Q: The starting design is a 67-residue minibinder against human Protein lin-7 homolog B.

Target: MAALVEPLGLERDVSRAVELLERLQRSGELPPQKLQALQRVLQSRFCSAIREVYEQLYDTLDITGSAEIRAHATAKATVAAFTASEGHAHPRVVELPKTDEGLGFNIMGGKEQNSPIYISRVIPGGVADRHGGLKRGDQLLSVNGVSVEGEQHEKAVELLKAAQGSVKLVVRYTPRVLEEMEARFEKMRSARRRQQHQSYSSLESRG

Starting design: SPIEFPSPEDYADALAALAGDLEPLKRELEEAYRRTGSPEVRRDLAELIATIARIMAKLRFLAGTRV

The predicted pose of the binder on its target:
């Protein structure tokens, strides 16, 4: 019965694997470099962030269905959580007045850049700065109830420009998890480039 | 300057890639299991291999919005 009441198994599996790796290293019978490589993967910040999200979903969502339903909900929530701040950060609502001076922030990103749409700058002294609650790096999830997740940059601009009176923004912030994921993505991109012929080019940019 | 954030598909791919990073390491453990003569090491390897397989399955399930 203890297994039925214990929290999520991923943390326990990772902790047990690390324990076994340490015992195997003490035995001296296996190549230590491979054991250390596996341990490094299991103890990486990315794996740790996934473990934290996995555990918090079970604690936070109060999922009560069958094991299958819980597993599907976990998978969908985990993927959604890593589209924004810190993997387990909750979306926030920021409501700003729309005036002749504008909203006081810039956005970047979009589907065409394979990027979420995010706040790139909060203009000092502008509307967003004076109201608070919006930060550089926030992912923009919706504008006045219209989702911009997975949308083109221009769509978000159109929705912000069309707003009248006030605009209700839903945003989320996850900078640390994304740093680890970008390292993982570069590894995947490098593997795909070696498999597919890559054109080399030398470039220098100056603004 | 712009901050680039991964898409939801990129997050799912990263979960699958982590599981993929574990695969060759698990295969090396399986090979070590076949070669070791020590009963204690063999037992620990068997449990570690099973535990890694469970971790990989969970990571792939978490990425399972692709399946």
């Amino acid at each position: 019965m203890a297994a039925l009441v214990e929290p999520l198994g991923l943390e326990r599996d990772v902790s047990r694997a690390v324990e076994l790796l340490e015992r195997l290293q003490r035995s001296g019978e296996l190549p230590p470099q491979k054991l250390q490589a596996l341990q490094r993967v299991l103890q990486s910040r990315f794996c740790s962030a996934i473990r934290e999200v996995y555990e918090q979903l079970y604690d936070t969502l109060d999922i009560t269905g069958s094991a299958e339903i819980r597993a599907h909900a976990t998978a969908k929530a985990t993927v959604a959580a890593f589209t924004a701040s810190e993997g387990h950060a909750h979306p926030r609502v920021v409501e700003l007045p729309k005036t002749d001076e504008g909203l006081g922030f810039n956005i970047m990103g979009g589907k065409e850049q394979n990027s979420p749409i995010y706040i790139s700058r909060v203009i000092p002294g502008g509307v967003a700065d004076r109201h608070g609650g919006l930060k550089r790096g926030d992912q923009l999830l919706s504008v006045n109830g219209v989702s911009v997740e997975g949308e083109q940059h221009e769509k978000a601009v159109e929705l912000l420009k069309a707003a009248q009176g006030s605009v209700k923004l839903v945003v989320r912030y996850t900078p640390r998890v994304l740093e680890e994921m970008e390292a993982r993505f570069e590894k995947m991109r490098s593997a795909r480039r070696r498999q597919q012929h890559q054109s080399y080019s030398s470039l220098e940019s100056r603004g | 300057s712009p901050i680039e954030f991964p898409s939801p598909e990129d997050y799912a791919d990263a979960l699958a890639a982590l599981a993929g990073d574990l695969e060759p390491l698990k295969r090396e453990l399986e090979e070590a299991y076949r070669r070791t003569g020590s009963p204690e090491v063999r037992r620990d390897l068997a449990e570690l291999i099973a535990t890694i397989a469970r971790i990989m399955a969970k990571l792939r399930f978490l990425a399972g919005t692709r399946v």

How does it sit?

A: Its first helix lays A14, L18 and L25 against target F46, C47 and L38. Its second packs L48 and I55 along the target's L10 to L21 stretch, flanked by salt bridges to target D13, R16 and R23. Every structure and binding outcome here comes from computation, not experiment. Each variant builds on the best design so far, the reference.

Q: What does A17K do?

A: Binder A17 makes a backbone hydrogen bond to target R184. Predicted binding is essentially unchanged. The pose shifts, and the lysine only grazes target P91.

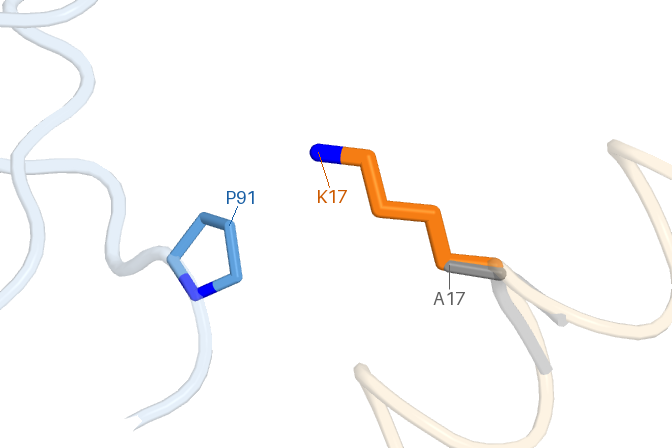
A17K near target P91, with the old side chain gray, the new one orange and target residues blue. Dashes in these pictures mark polar contacts in a single prediction; the description keeps to bonds found in a majority of the models.

Q: And P8F?

A: The proline scarcely reaches target V79. Predicted affinity is higher, and this becomes the reference. In a shifted pose, the phenylalanine rests against target M181, E182 and F185, so burial of its large ring plausibly helps.

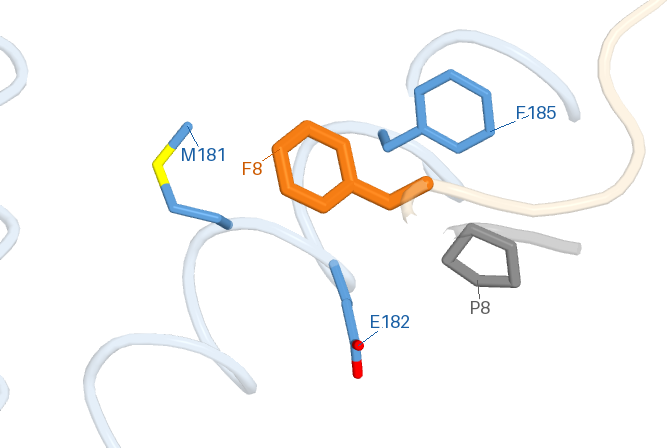
P8F with target M181, E182 and F185.

Q: What about P6K+D21M+I52V?

A: Binder P6 has a backbone hydrogen bond to target R189, D21 grazes target V41, and I52 leans on target L38. Computed binding holds level. The lysine keeps the bond, methionine covers target V41 and F46, and valine nearly loses target L38. Gains and losses may cancel.

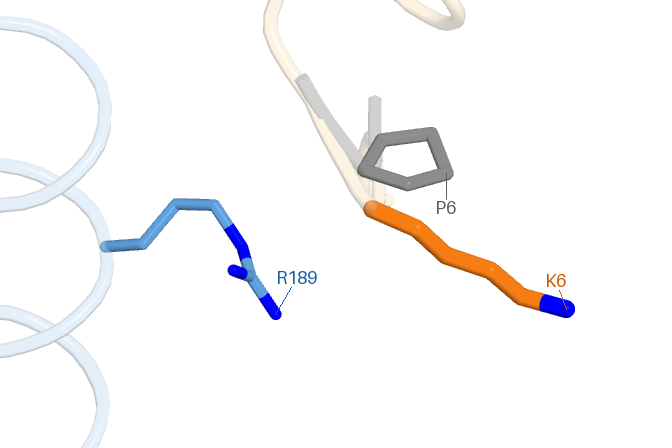
P6K with target R189.

Q: How does L25R fare?

A: The leucine lies against target A37 and L38. Predicted affinity is about the same. Arginine still meets target L38, perhaps because its aliphatic stem can stand in for leucine.

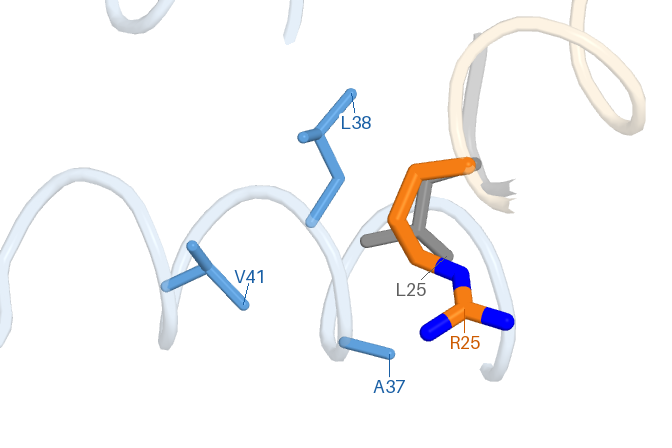
L25R with target A37, L38 and V41.

Q: And I55M?

A: The isoleucine contacts target L10, D13 and V14. Predicted binding hardly moves. Methionine exchanges target L10 for L42, apparently an even hydrophobic trade.

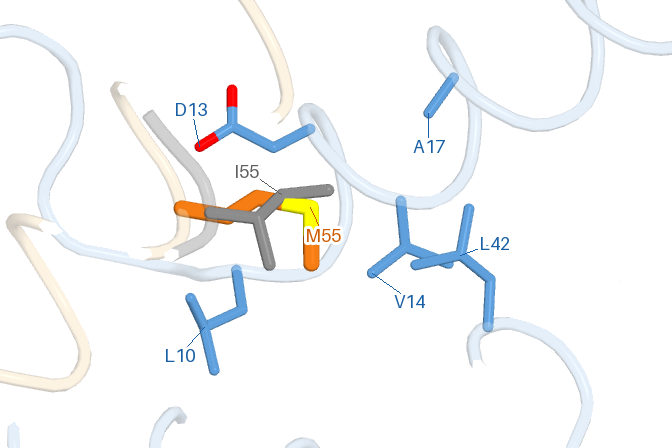
I55M with target L10, D13, V14, A17 and L42.

Q: What happens with L18W+F61Q+V67F?

A: Binder L18 touches target C47 and I50, F61 touches target Y58 and Q113, and V67 pairs its backbone with target L103 and F105. Computed binding stays about level. Tryptophan extends to target V14, L42 and R51, and the new phenylalanine to target I107 and V157, while glutamine replaces aromatic packing with a backbone hydrogen bond to target Q113. The added contacts bring no net benefit, so the P8F design remains the reference.

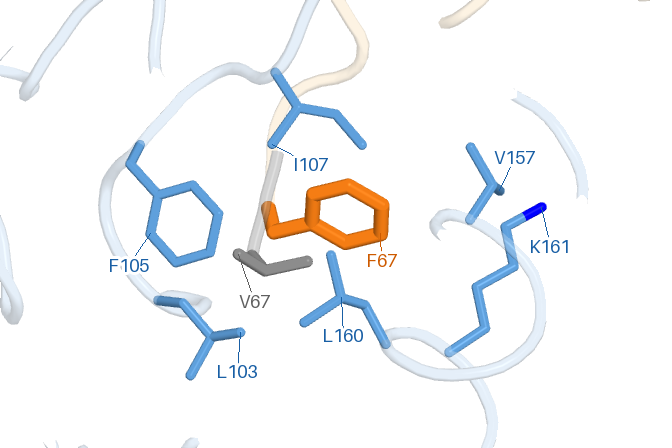
V67F with target L103, F105, I107, V157 and L160.

Q: What does E28D do?

A: The glutamate rests against target K34. Predicted binding is effectively unchanged. The shorter aspartate forms a salt bridge with that lysine, but one between binder E9 and target R121 disappears, possibly offsetting it.

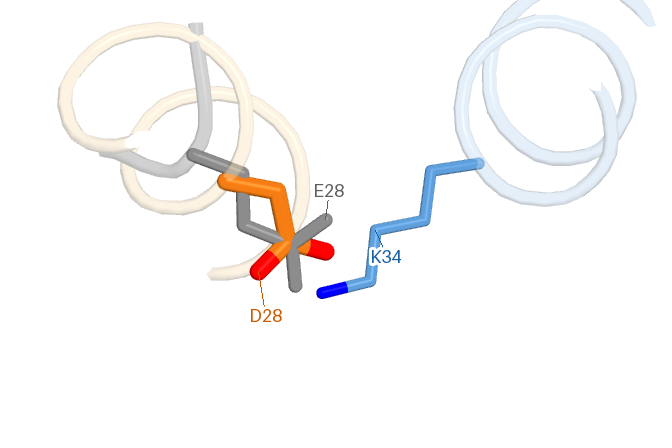
E28D with target K34.

Q: And S7F?

A: The serine only brushes target F185. This variant is a better predicted binder and becomes the reference, carrying both phenylalanines. The new ring merely skims target A75, so its contacts do not explain the gain. The pose shifts, taking binder I3 off target R45, F46 and A49, and that rearrangement may matter more.

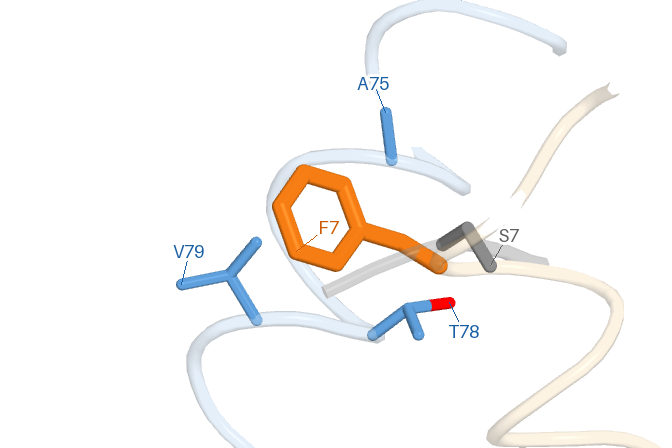
S7F with target A75, T78 and V79.

Q: What about F7S+A32M+V41I?

A: Binder F7 skims target A75, A32 grazes target L30, and V41 sits on target E29 and L30. Predicted affinity is probably lower, so the reference stays. Methionine reaches target L30, K34 and L35, isoleucine meets target L24 and L30, and serine touches little. Binder I3 returns to target R45 and F46. Undoing S7F may be responsible, though this variant cannot separate the substitutions.

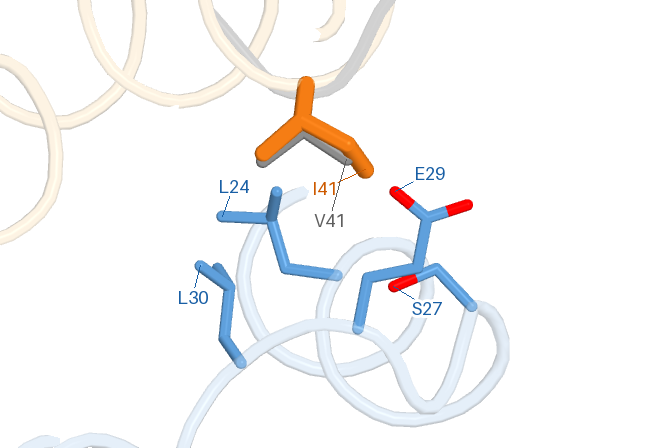
V41I with target L24, S27, E29 and L30.

Q: How does T51F+R54K+L62Y fare?

A: Binder T51 lies against target D13 and A17, R54 forms a salt bridge with that aspartate, and L62 contacts target Y54. Computed binding goes down sharply. No reliable pose emerges, so the new contacts are unknown. A ring may be too bulky for the threonine's place against the target helix, but any of the substitutions could contribute.

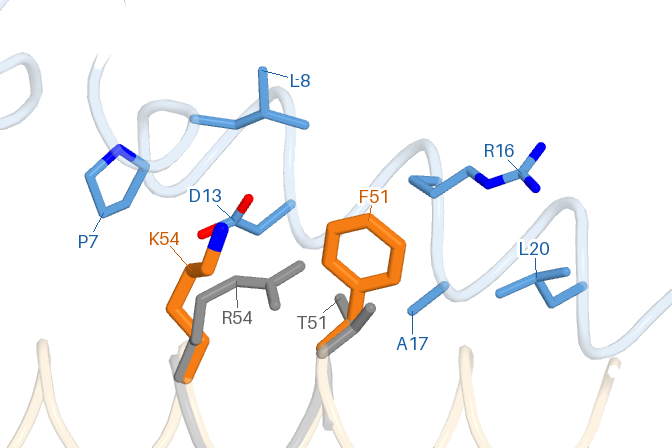
T51F+R54K with target D13, R16, A17 and L20.

Q: And F7T?

A: The phenylalanine has just its glancing contact with target A75. Predicted binding is reduced. Threonine hardly reaches target F185 and E186, and binder D44 and K58 lose contacts with target L20 and G9, respectively. Like serine, it leaves binder I3 on target R45, suggesting that small polar residues here favor a less productive pose.

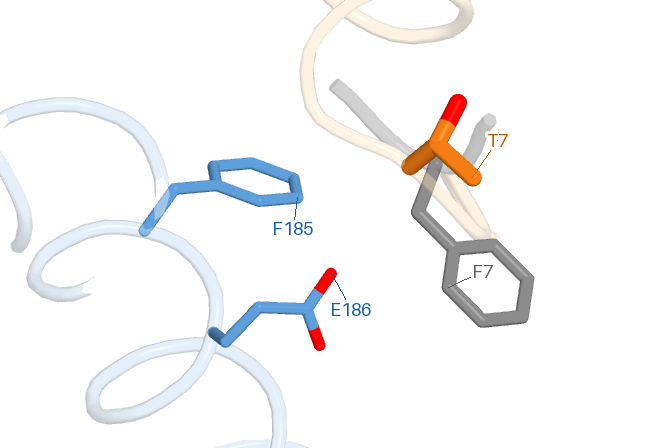
F7T with target F185 and E186.

Q: What does Y11I do?

A: The tyrosine packs against target I50, V53 and L57 and hydrogen bonds to the backbone of target I50 and Y54. Predicted affinity is much the same, and the reference stays. Isoleucine meets target A77 and A81 in a shifted pose, where binder I3, F5 and F7 gather on target F82, perhaps compensating.

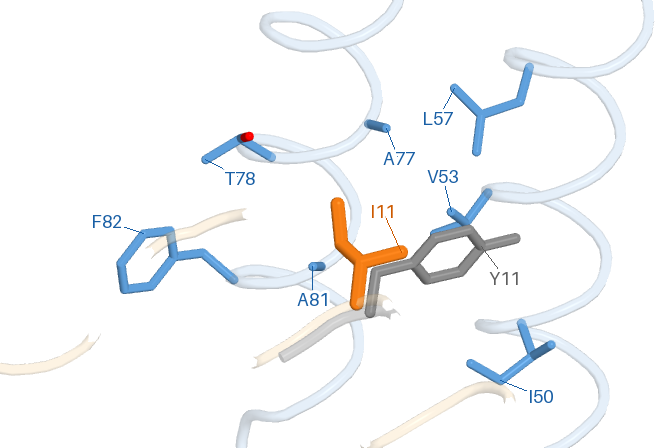
Y11I with target I50, V53, L57, A77, A81 and F82.

Q: And A14Y?

A: The alanine nestles against target F46 and I50. This is a far poorer predicted binder. Tyrosine contacts target F46, A81, H90, P91 and R92, but the pose moves and binder Y11 loses its hydrogen bonds to the target backbone. The original site probably has room only for a small side chain.

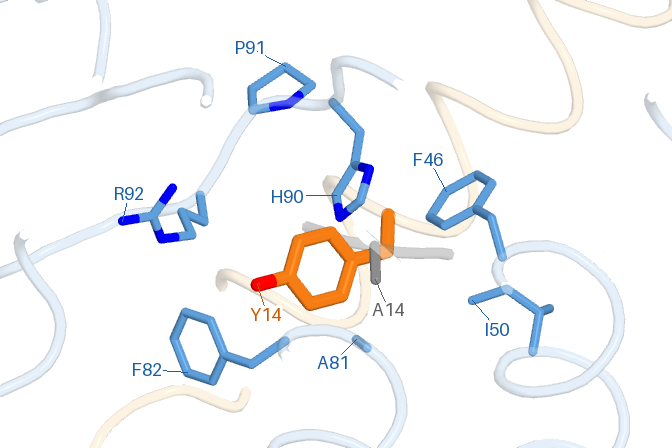
A14Y with target F46, I50, A81, H90, P91 and R92.

Q: What about E28D+A32M+I52V?

A: Binder E28 rests on target K34, A32 grazes target L30, and I52 contacts target L38 and L42. Computed binding goes up, making this the reference. The pose shifts, aspartate adds a salt bridge to target K34, and methionine settles among target L30, P31, K34 and L35, while valine scarcely reaches target L38.

Methionine filling a largely hydrophobic patch is a plausible reason, but no variant isolates it. Each substitution also appears in an earlier variant without a gain, so the combination or the background seems to matter.

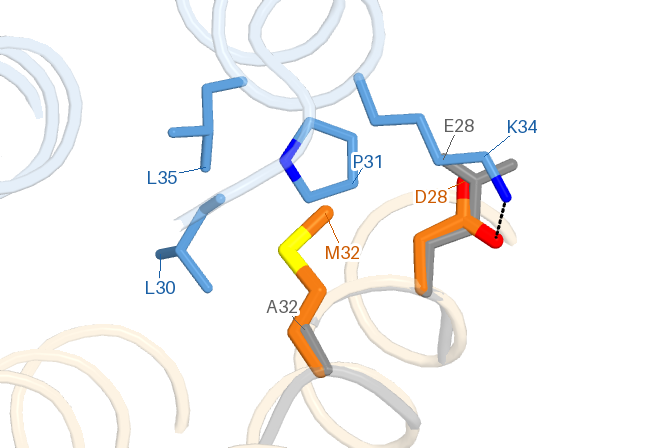
E28D+A32M with target L30, P31, K34 and L35.

Q: Which design is best overall?

A: The one carrying S7F+P8F+E28D+A32M+I52V. Its predicted affinity is far higher than the start's, and its interface is modelled with confidence.

Final design: SPIEFPFFEDYADALAALAGDLEPLKRDLEEMYRRTGSPEVRRDLAELIATVARIMAKLRFLAGTRV

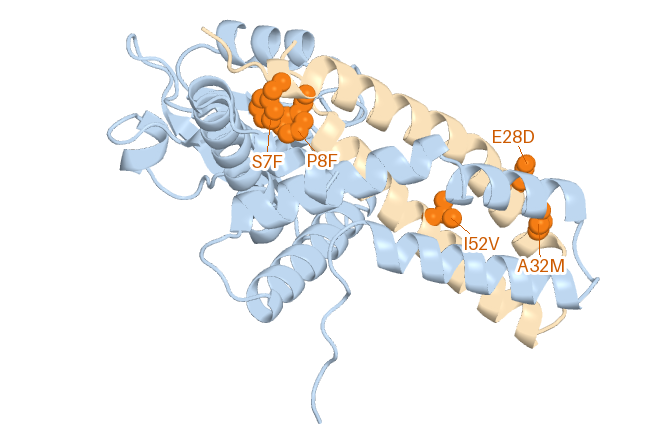
The final complex, with the target pale blue, the binder pale orange and side chains that differ from the start as orange spheres.

Q: What does this target want from a binder?

A: The predictions favor two helices with a hydrophobic face and charged edges. On the binder's first helix, Y11, a small A14 and L18 cover the patch around target F46 and I50. Binder L25 and L29 meet target L38, while acidic D28 and the long, nonpolar M32 engage target K34 and its surroundings.

On the second helix, aliphatic V41, L45, L48 and I55 line the target surface from V14 to L30, and binder L62 meets target Y54. Binder D44 and E47 pair with target R23 and R16, and binder R54 and K58 with target D13.

Phenylalanine is favored at binder positions 7 and 8, although neither is a main contact in the final pose, and positions 11, 25 and 55 tolerate the replacements tried. The predictions argue against a small polar residue at 7, a bulky ring at 14, and the combination T51F+R54K+L62Y.